# Side-chain replacements in a minibinder against a putative CoA-binding protein

The target is a putative CoA-binding protein from Actinomycetota.

Target sequence: MDIAQIVRDTKTIAVVGASANPARPSNEVYRYLRATGDYTLYPVNPTITELDGDQAYASLADLPVVPDLVDVFRRTEELPGVLAEVLALPTRPKTLWLQEGLIDEAVAAEARAAGMSVVMDRCLKVEHARLR

Starting minibinder sequence: MSEEEKKDLEALKEFAEGFKEGMRELLKKGASVEEAFDLEDEMIYSAPVKDLMKKYKDKPSVRAAMVELFEDMMRDFEEIIAEIKRQEEERKKQ

Every structure and every effect on binding described here is computed, and none has been measured.

## The binder opposite the target's R24, P46 and T47

Round 1 combines E40Y and M74Q in the binder, and the pair is predicted to lower affinity sharply. In the starting design, E40 on the second helix forms a salt bridge with the target's R24, while M74 on the fourth helix only grazes the target's T47. The variant cannot be placed reliably on the target, so its contacts are unknown. Tyrosine lacks the negative charge that complements an arginine, which is a plausible cause, although the two replacements cannot be separated. Neither is kept.

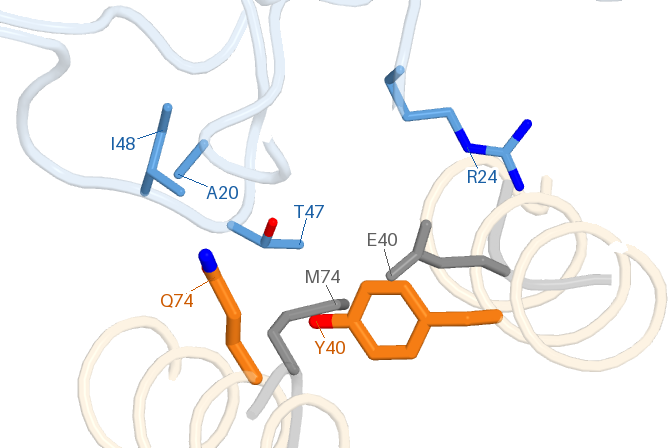
The binder's M74Q and E40Y are shown near the target's A20, R24, T47 and I48, with old side chains in gray, new ones in orange and target residues in blue. Throughout, dashed lines are the polar contacts of just the one model drawn; the text follows the consensus of the predictions, so the two can differ.

In round 2, the predicted affinity of the D41E and M53L variant comes out far behind that of the starting design. The binder's D41, on the second helix, also makes a salt bridge with the target's R24. Glutamate carries the same charge one carbon further out, and it merely brushes the target's R24 and R75. On the third helix, leucine preserves the contact of M53 with the target's P46, but the binder's V49 loses its own contact with that proline. Either loss could contribute, and the pair is discarded.

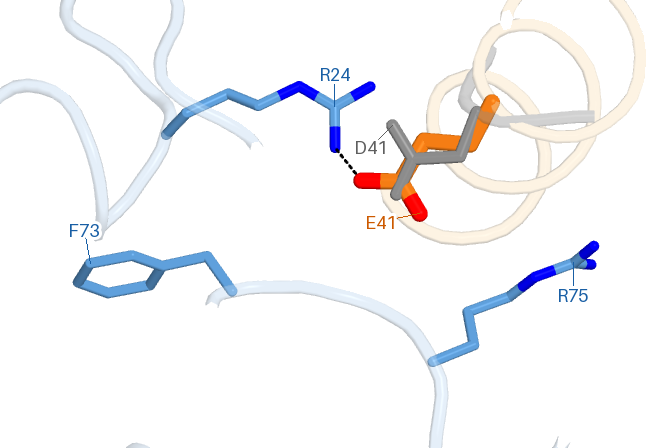
The binder's D41E is shown with the target's R24, F73 and R75.

Round 3 pairs F37L with F70M, and the computed outcome is a large loss of binding. The binder's F37, on the second helix, lies against the target's A23 and R24 and makes a backbone hydrogen bond with R24. Leucine retains the interactions with R24 but not the contact with A23. On the fourth helix, methionine rests on the target's T47, as F70 does. Such modest differences do not account well for so large a loss, and both phenylalanines stay for the next round.

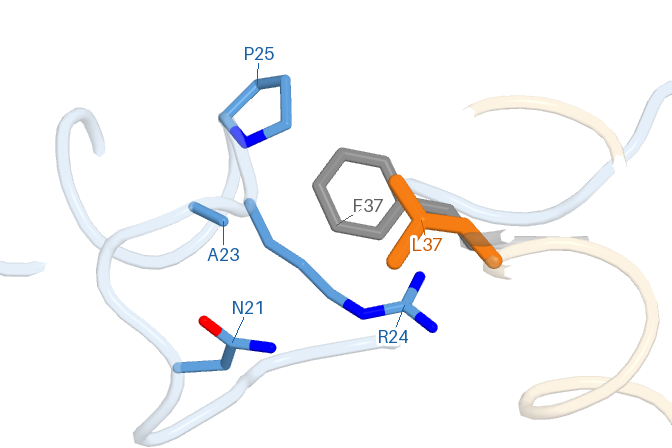
The binder's F37L is shown with the target's N21, A23, R24 and P25.

## The binder's fourth helix

In round 4, the modelled affinity conferred by D76T trails that of the starting design by a wide margin. Neither side chain at this fourth-helix position makes a lasting contact with the target. The binder nevertheless settles differently, so that its D38 leaves the target's R75 and its E78 leaves the target's N21. Threonine removes a charge and branches close to the backbone, and it may disturb how the helices sit together. D76 is retained.

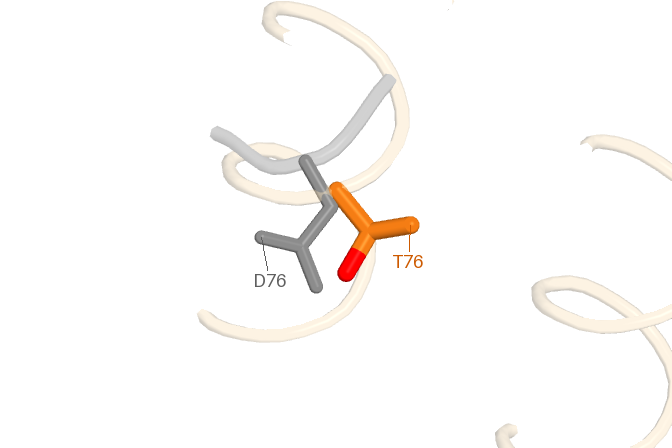
The binder's D76T is shown, with no target residue near enough to be drawn.

If M74N and I81M were made together, as in round 5, binding would be expected to improve. Where the binder's M74 only grazes the target's T47, asparagine forms a hydrogen bond with that residue's backbone. A short amide suits a loop, whose backbone groups are often free to accept a partner. Further along the helix, methionine is as marginal a neighbour of the target's N21 as isoleucine is. The new hydrogen bond is the more obvious explanation, but neither replacement is tested alone. Both are carried forward in the best design so far.

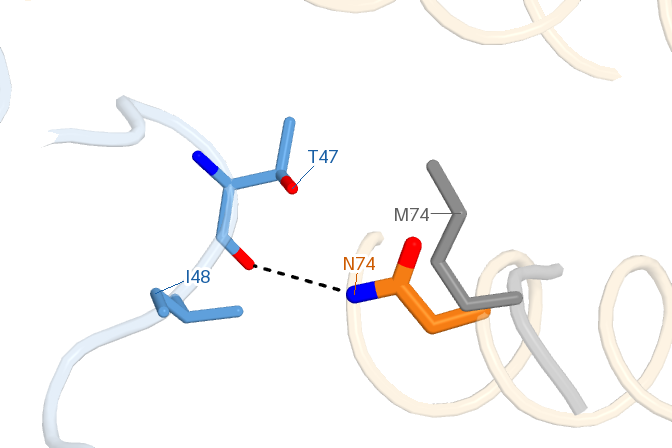
The binder's M74N is shown with the target's T47 and I48.

Round 6 introduces E78N and M81L, which together are predicted to lower affinity. The binder's E78 lies across the target's N21 and P22. The shorter asparagine stays against N21 and gains a hydrogen bond to it, but no longer reaches P22. Leucine at binder position 81, like methionine, only skims the target's N21. The added hydrogen bond may not compensate for the lost reach and charge, though M81L could share the responsibility. Both are dropped.

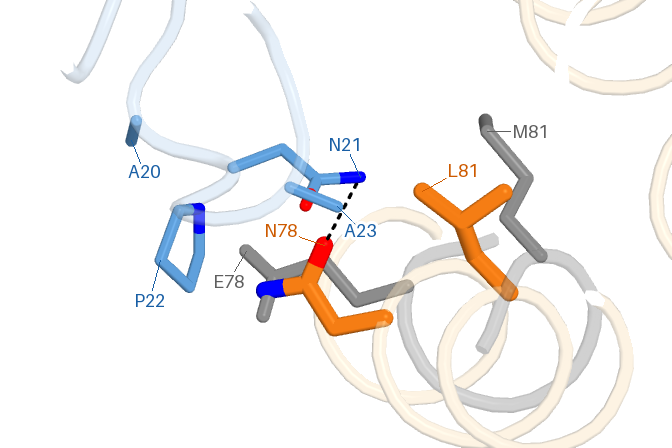
The binder's E78N and M81L are shown with the target's A20, N21, P22 and A23.

## The target's N21 to P25 loop and its surroundings

In round 7, the predicted affinity of the F37A variant comes out ahead of that of the best design so far. The binder's F37 at this stage covers the target's A23, R24 and P25 and makes its backbone hydrogen bond with R24. Alanine keeps only the contact with R24, while the neighbouring D38 of the binder gains a salt bridge with the target's R75. One interpretation is that the ring, for all the surface it covers, keeps the second helix from its most favorable position. F37A is carried forward.

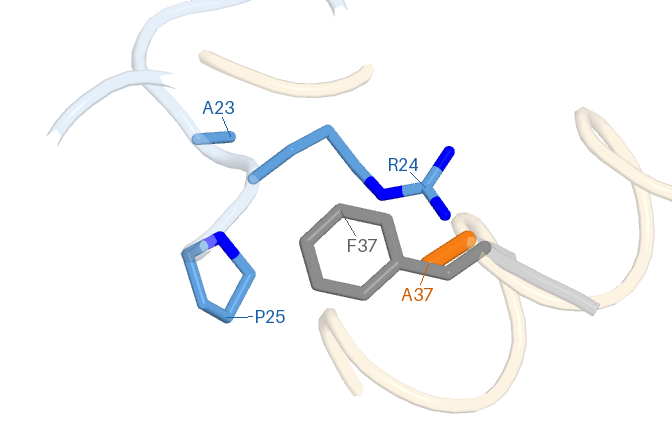
The binder's F37A is shown with the target's A23, R24 and P25.

The computed outcome of L69I, in round 8, is a gain in binding. This fourth-helix position has no persistent contact with the target as either leucine or isoleucine. The differences appear on the binder's second helix, where E40 acquires a hydrogen bond to the target's N21 and D38 gives up its salt bridge with the target's R75. Moving the branch of the side chain may adjust the fit between the helices, and so change how E40 is presented. L69I joins the best design so far.

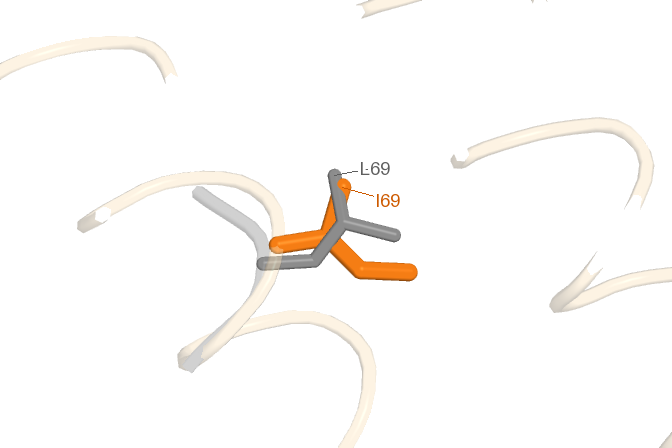
The binder's L69I is shown, with no target residue within drawing range.

In round 9, the predicted affinity conferred by E40Q trails that of the best design so far. The binder's E40 now links the target's N21, through a hydrogen bond, with its R24, through a salt bridge. Glutamine has nearly the same shape and forms hydrogen bonds with both, but it is neutral. The comparison suggests that the charge itself is valuable, which agrees with the result for the E40Y pair. E40 stays.

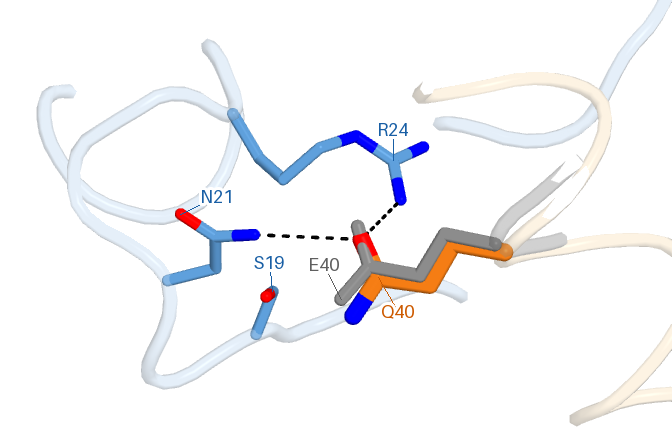
The binder's E40Q is shown with the target's S19, N21 and R24.

## Polar side chains in and around the interface

If D38E and V67Q were made together, as in round 10, binding would probably be much the same. At binder position 38, either acid only brushes the target's R75. On the fourth helix, glutamine keeps the contact of V67 with the target's T49 and adds a hydrogen bond to the backbone of the target's T47. A salt bridge also appears between the binder's K57 and the target's D62. These polar interactions may do no more than repay the cost of displacing water, and the pair is not adopted.

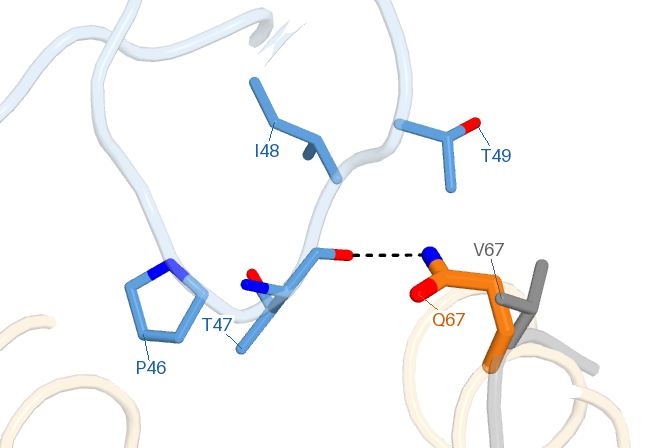
The binder's V67Q is shown with the target's P46, T47, I48 and T49.

Round 11 tests D38E alone, and it is predicted to leave affinity essentially unchanged. The extra carbon brings the binder's carboxylate into no firmer contact with the target's R75. This also suggests that the previous round does not conceal a benefit from V67Q cancelled by a penalty from D38E. The design keeps D38.

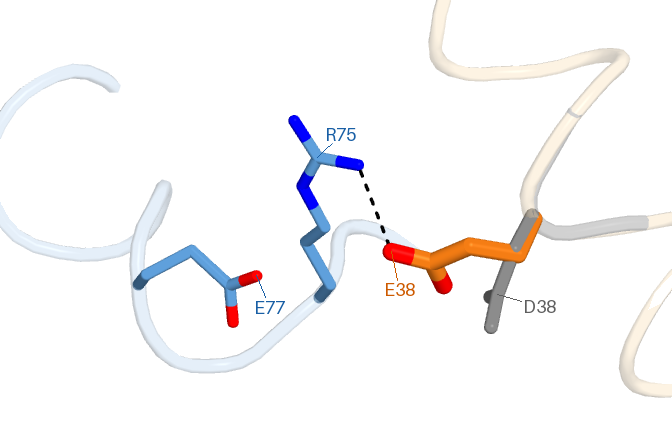
The binder's D38E is shown with the target's R75 and E77.

In round 12, the modelled affinity of the D41N variant comes out far behind that of the best design so far. Asparagine matches the binder's D41 in size, but it reduces the salt bridge with the target's R24 to a hydrogen bond. The binder's E40 also loses its hydrogen bond to the target's N21. Taken with round 2, where glutamate keeps the charge yet loses the bridge, this suggests that the position needs both the charge and the short reach of aspartate. D41 is retained.

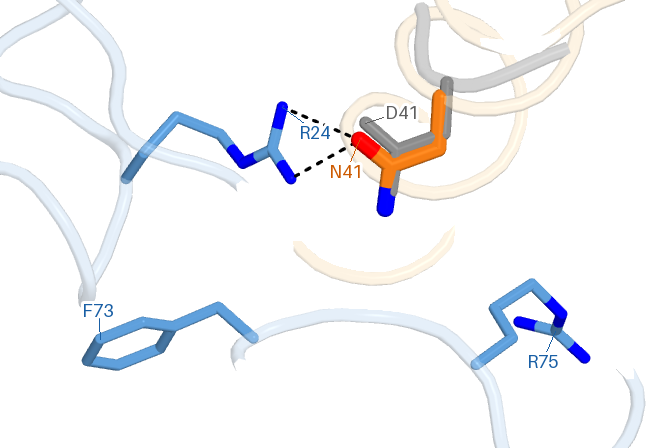
The binder's D41N is shown with the target's R24, F73 and R75.

The predicted outcome of D51H, in round 13, is no real change in binding. Neither residue at this position on the binder's third helix engages the target consistently. Unlike D41, this aspartate has no steady partner across the interface, which may be why its charge is dispensable. The replacement is not carried forward.

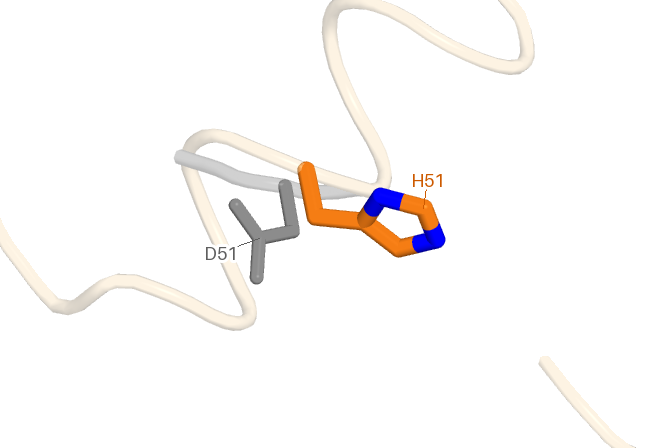
The binder's D51H is shown, with no target residue close enough to appear.

## Nonpolar contacts and the target's P46 and T47

In round 14, the computed affinity conferred by A37F trails that of the best design so far. Restoring the binder's phenylalanine recovers the contacts with the target's A23 and P25 and the backbone hydrogen bond with R24. However, the binder's E40 loses its hydrogen bond to the target's N21, and its M81 loses a contact with the target's A23 that it has by this stage. Alanine is thus preferred both with and without L69I, perhaps because it leaves room for other side chains to approach the loop. A37 stays.

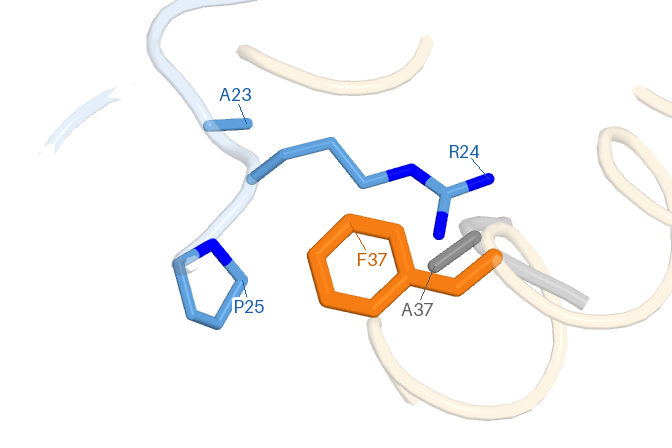
The binder's A37F is shown with the target's A23, R24 and P25.

If F70M and E78F were made together, as in round 15, binding would be expected to suffer severely. Methionine again takes over the contact of the binder's F70 with the target's T47. Phenylalanine at binder position 78 extends the contact from the target's N21 and P22 to its A20. The binder's E40 also comes to lie against the target's N21, and its K57 pairs with the target's D62, but its N74 loses a hydrogen bond to the target's T47.

F70M is common to this round and round 3, so its ring may help to position the fourth helix against T47. It is never tested alone, however, and E78F may contribute. Neither replacement is kept.

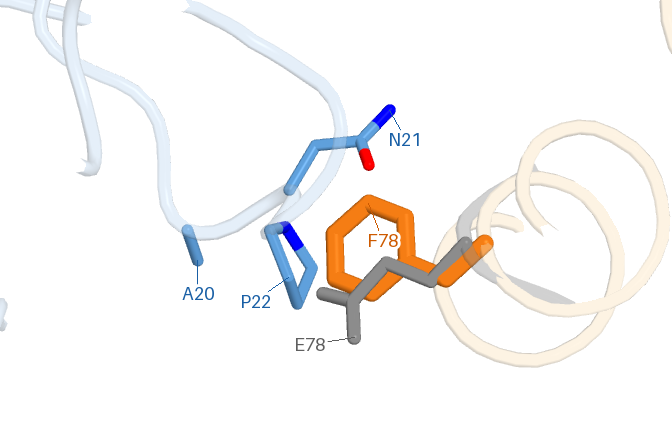
The binder's E78F is shown with the target's A20, N21 and P22.

Round 16 makes M53V, which is predicted to keep affinity about where it is. The binder's M53 rests against the target's P46, whereas the shorter valine only skims P46 and A58. The binder's I44, Y45 and V49 also meet this proline, and they may supply enough nonpolar cover without the methionine. M53 remains in the design.

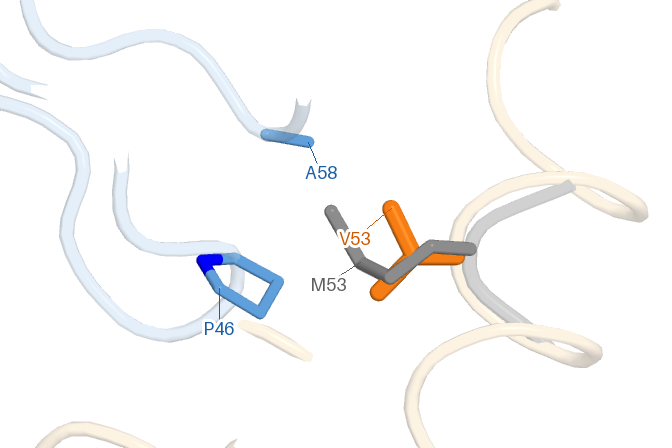
The binder's M53V is shown with the target's P46 and A58.

In round 17, the predicted affinity of the D38E and M73V variant comes out about even with that of the best design so far. Glutamate at binder position 38 again stays at the fringe of the target's R75. On the fourth helix, valine gives up the faint contact of M73 with the target's T47. Both positions appear peripheral, and the pair is not adopted.

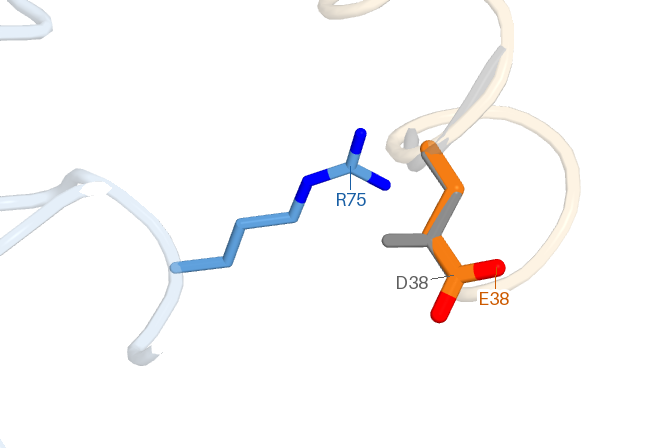
The binder's D38E is shown with the target's R75.

The computed outcome of M73V alone, in round 18, is no appreciable change in binding. The binder's valine again falls short of the target's T47. Since D38E is also neutral by itself, the previous result seems to reflect two harmless replacements rather than opposing effects. M73 is kept.

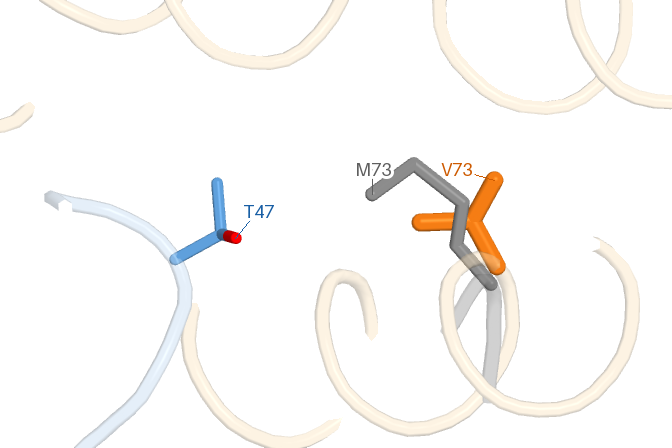
The binder's M73V is shown with the target's T47.

In round 19, the predicted affinity conferred by V49S and N74S falls far below that of the best design so far. The binder's V49 lies against the target's P46, and its N74 now forms hydrogen bonds with both the backbone and the side chain of the target's T47. Neither serine maintains contact with the target. Serine is probably too small and polar to cover the proline and too short to stand in for the asparagine, but the share of each is unknown. Both are rejected.

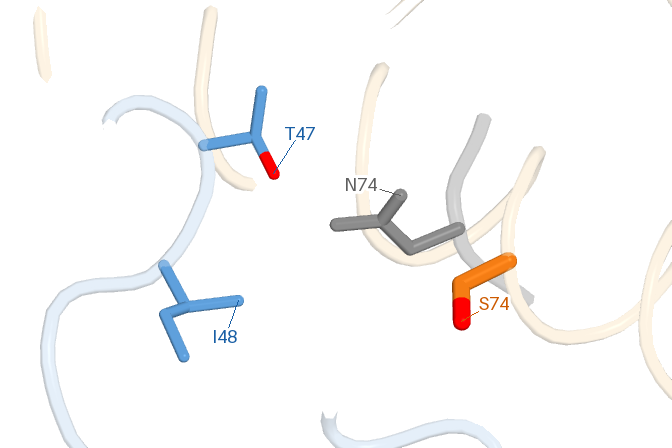
The binder's N74S is shown with the target's T47 and I48.

## The interface as a whole

The best design overall is the one reached in round 8, carrying F37A, L69I, M74N and I81M. It is predicted to bind far better than the starting design, and its interface is modelled with confidence.

Final minibinder sequence: MSEEEKKDLEALKEFAEGFKEGMRELLKKGASVEEAADLEDEMIYSAPVKDLMKKYKDKPSVRAAMVEIFEDMNRDFEEIMAEIKRQEEERKKQ

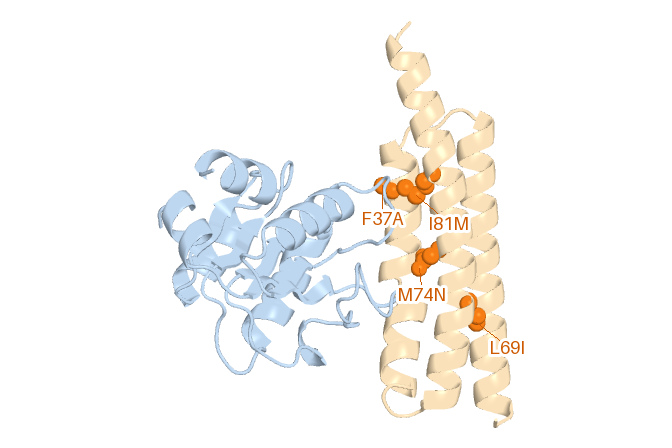
The whole final complex is shown with the target in pale blue, the binder in pale orange and the side chains that differ from the start as orange spheres.

Around the target's R24, the predictions favor negative charge, with aspartate at binder position 41 and glutamate at 40, where it can also reach the target's N21. They favor alanine over phenylalanine at binder position 37, and isoleucine over leucine at 69, away from the contact surface. The binder's E78 lies along the target's N21 and P22, and its M81 meets A23, although the evidence for these two comes only from paired replacements.

Around the target's P46 and T47, the favored designs offer a nonpolar surface made of the binder's I44, Y45, V49 and F70, together with a short amide, N74, that forms hydrogen bonds with T47. I44 and Y45 are never varied, and the others change only in pairs. Binder positions 38, 51, 53, 67 and 73 tolerate the alternatives tried, apart from M53L, which remains unresolved.

The predictions argue against neutralizing either acid at the target's R24, and against threonine at binder position 76. More tentatively, they disfavor lengthening D41, replacing F70 with methionine, and shrinking V49 and N74 to serine. Added hydrogen bonds or a wider contact area do not by themselves improve predicted binding, and the favored designs are those that preserve both the salt bridges to R24 and the close fit around P46 and T47.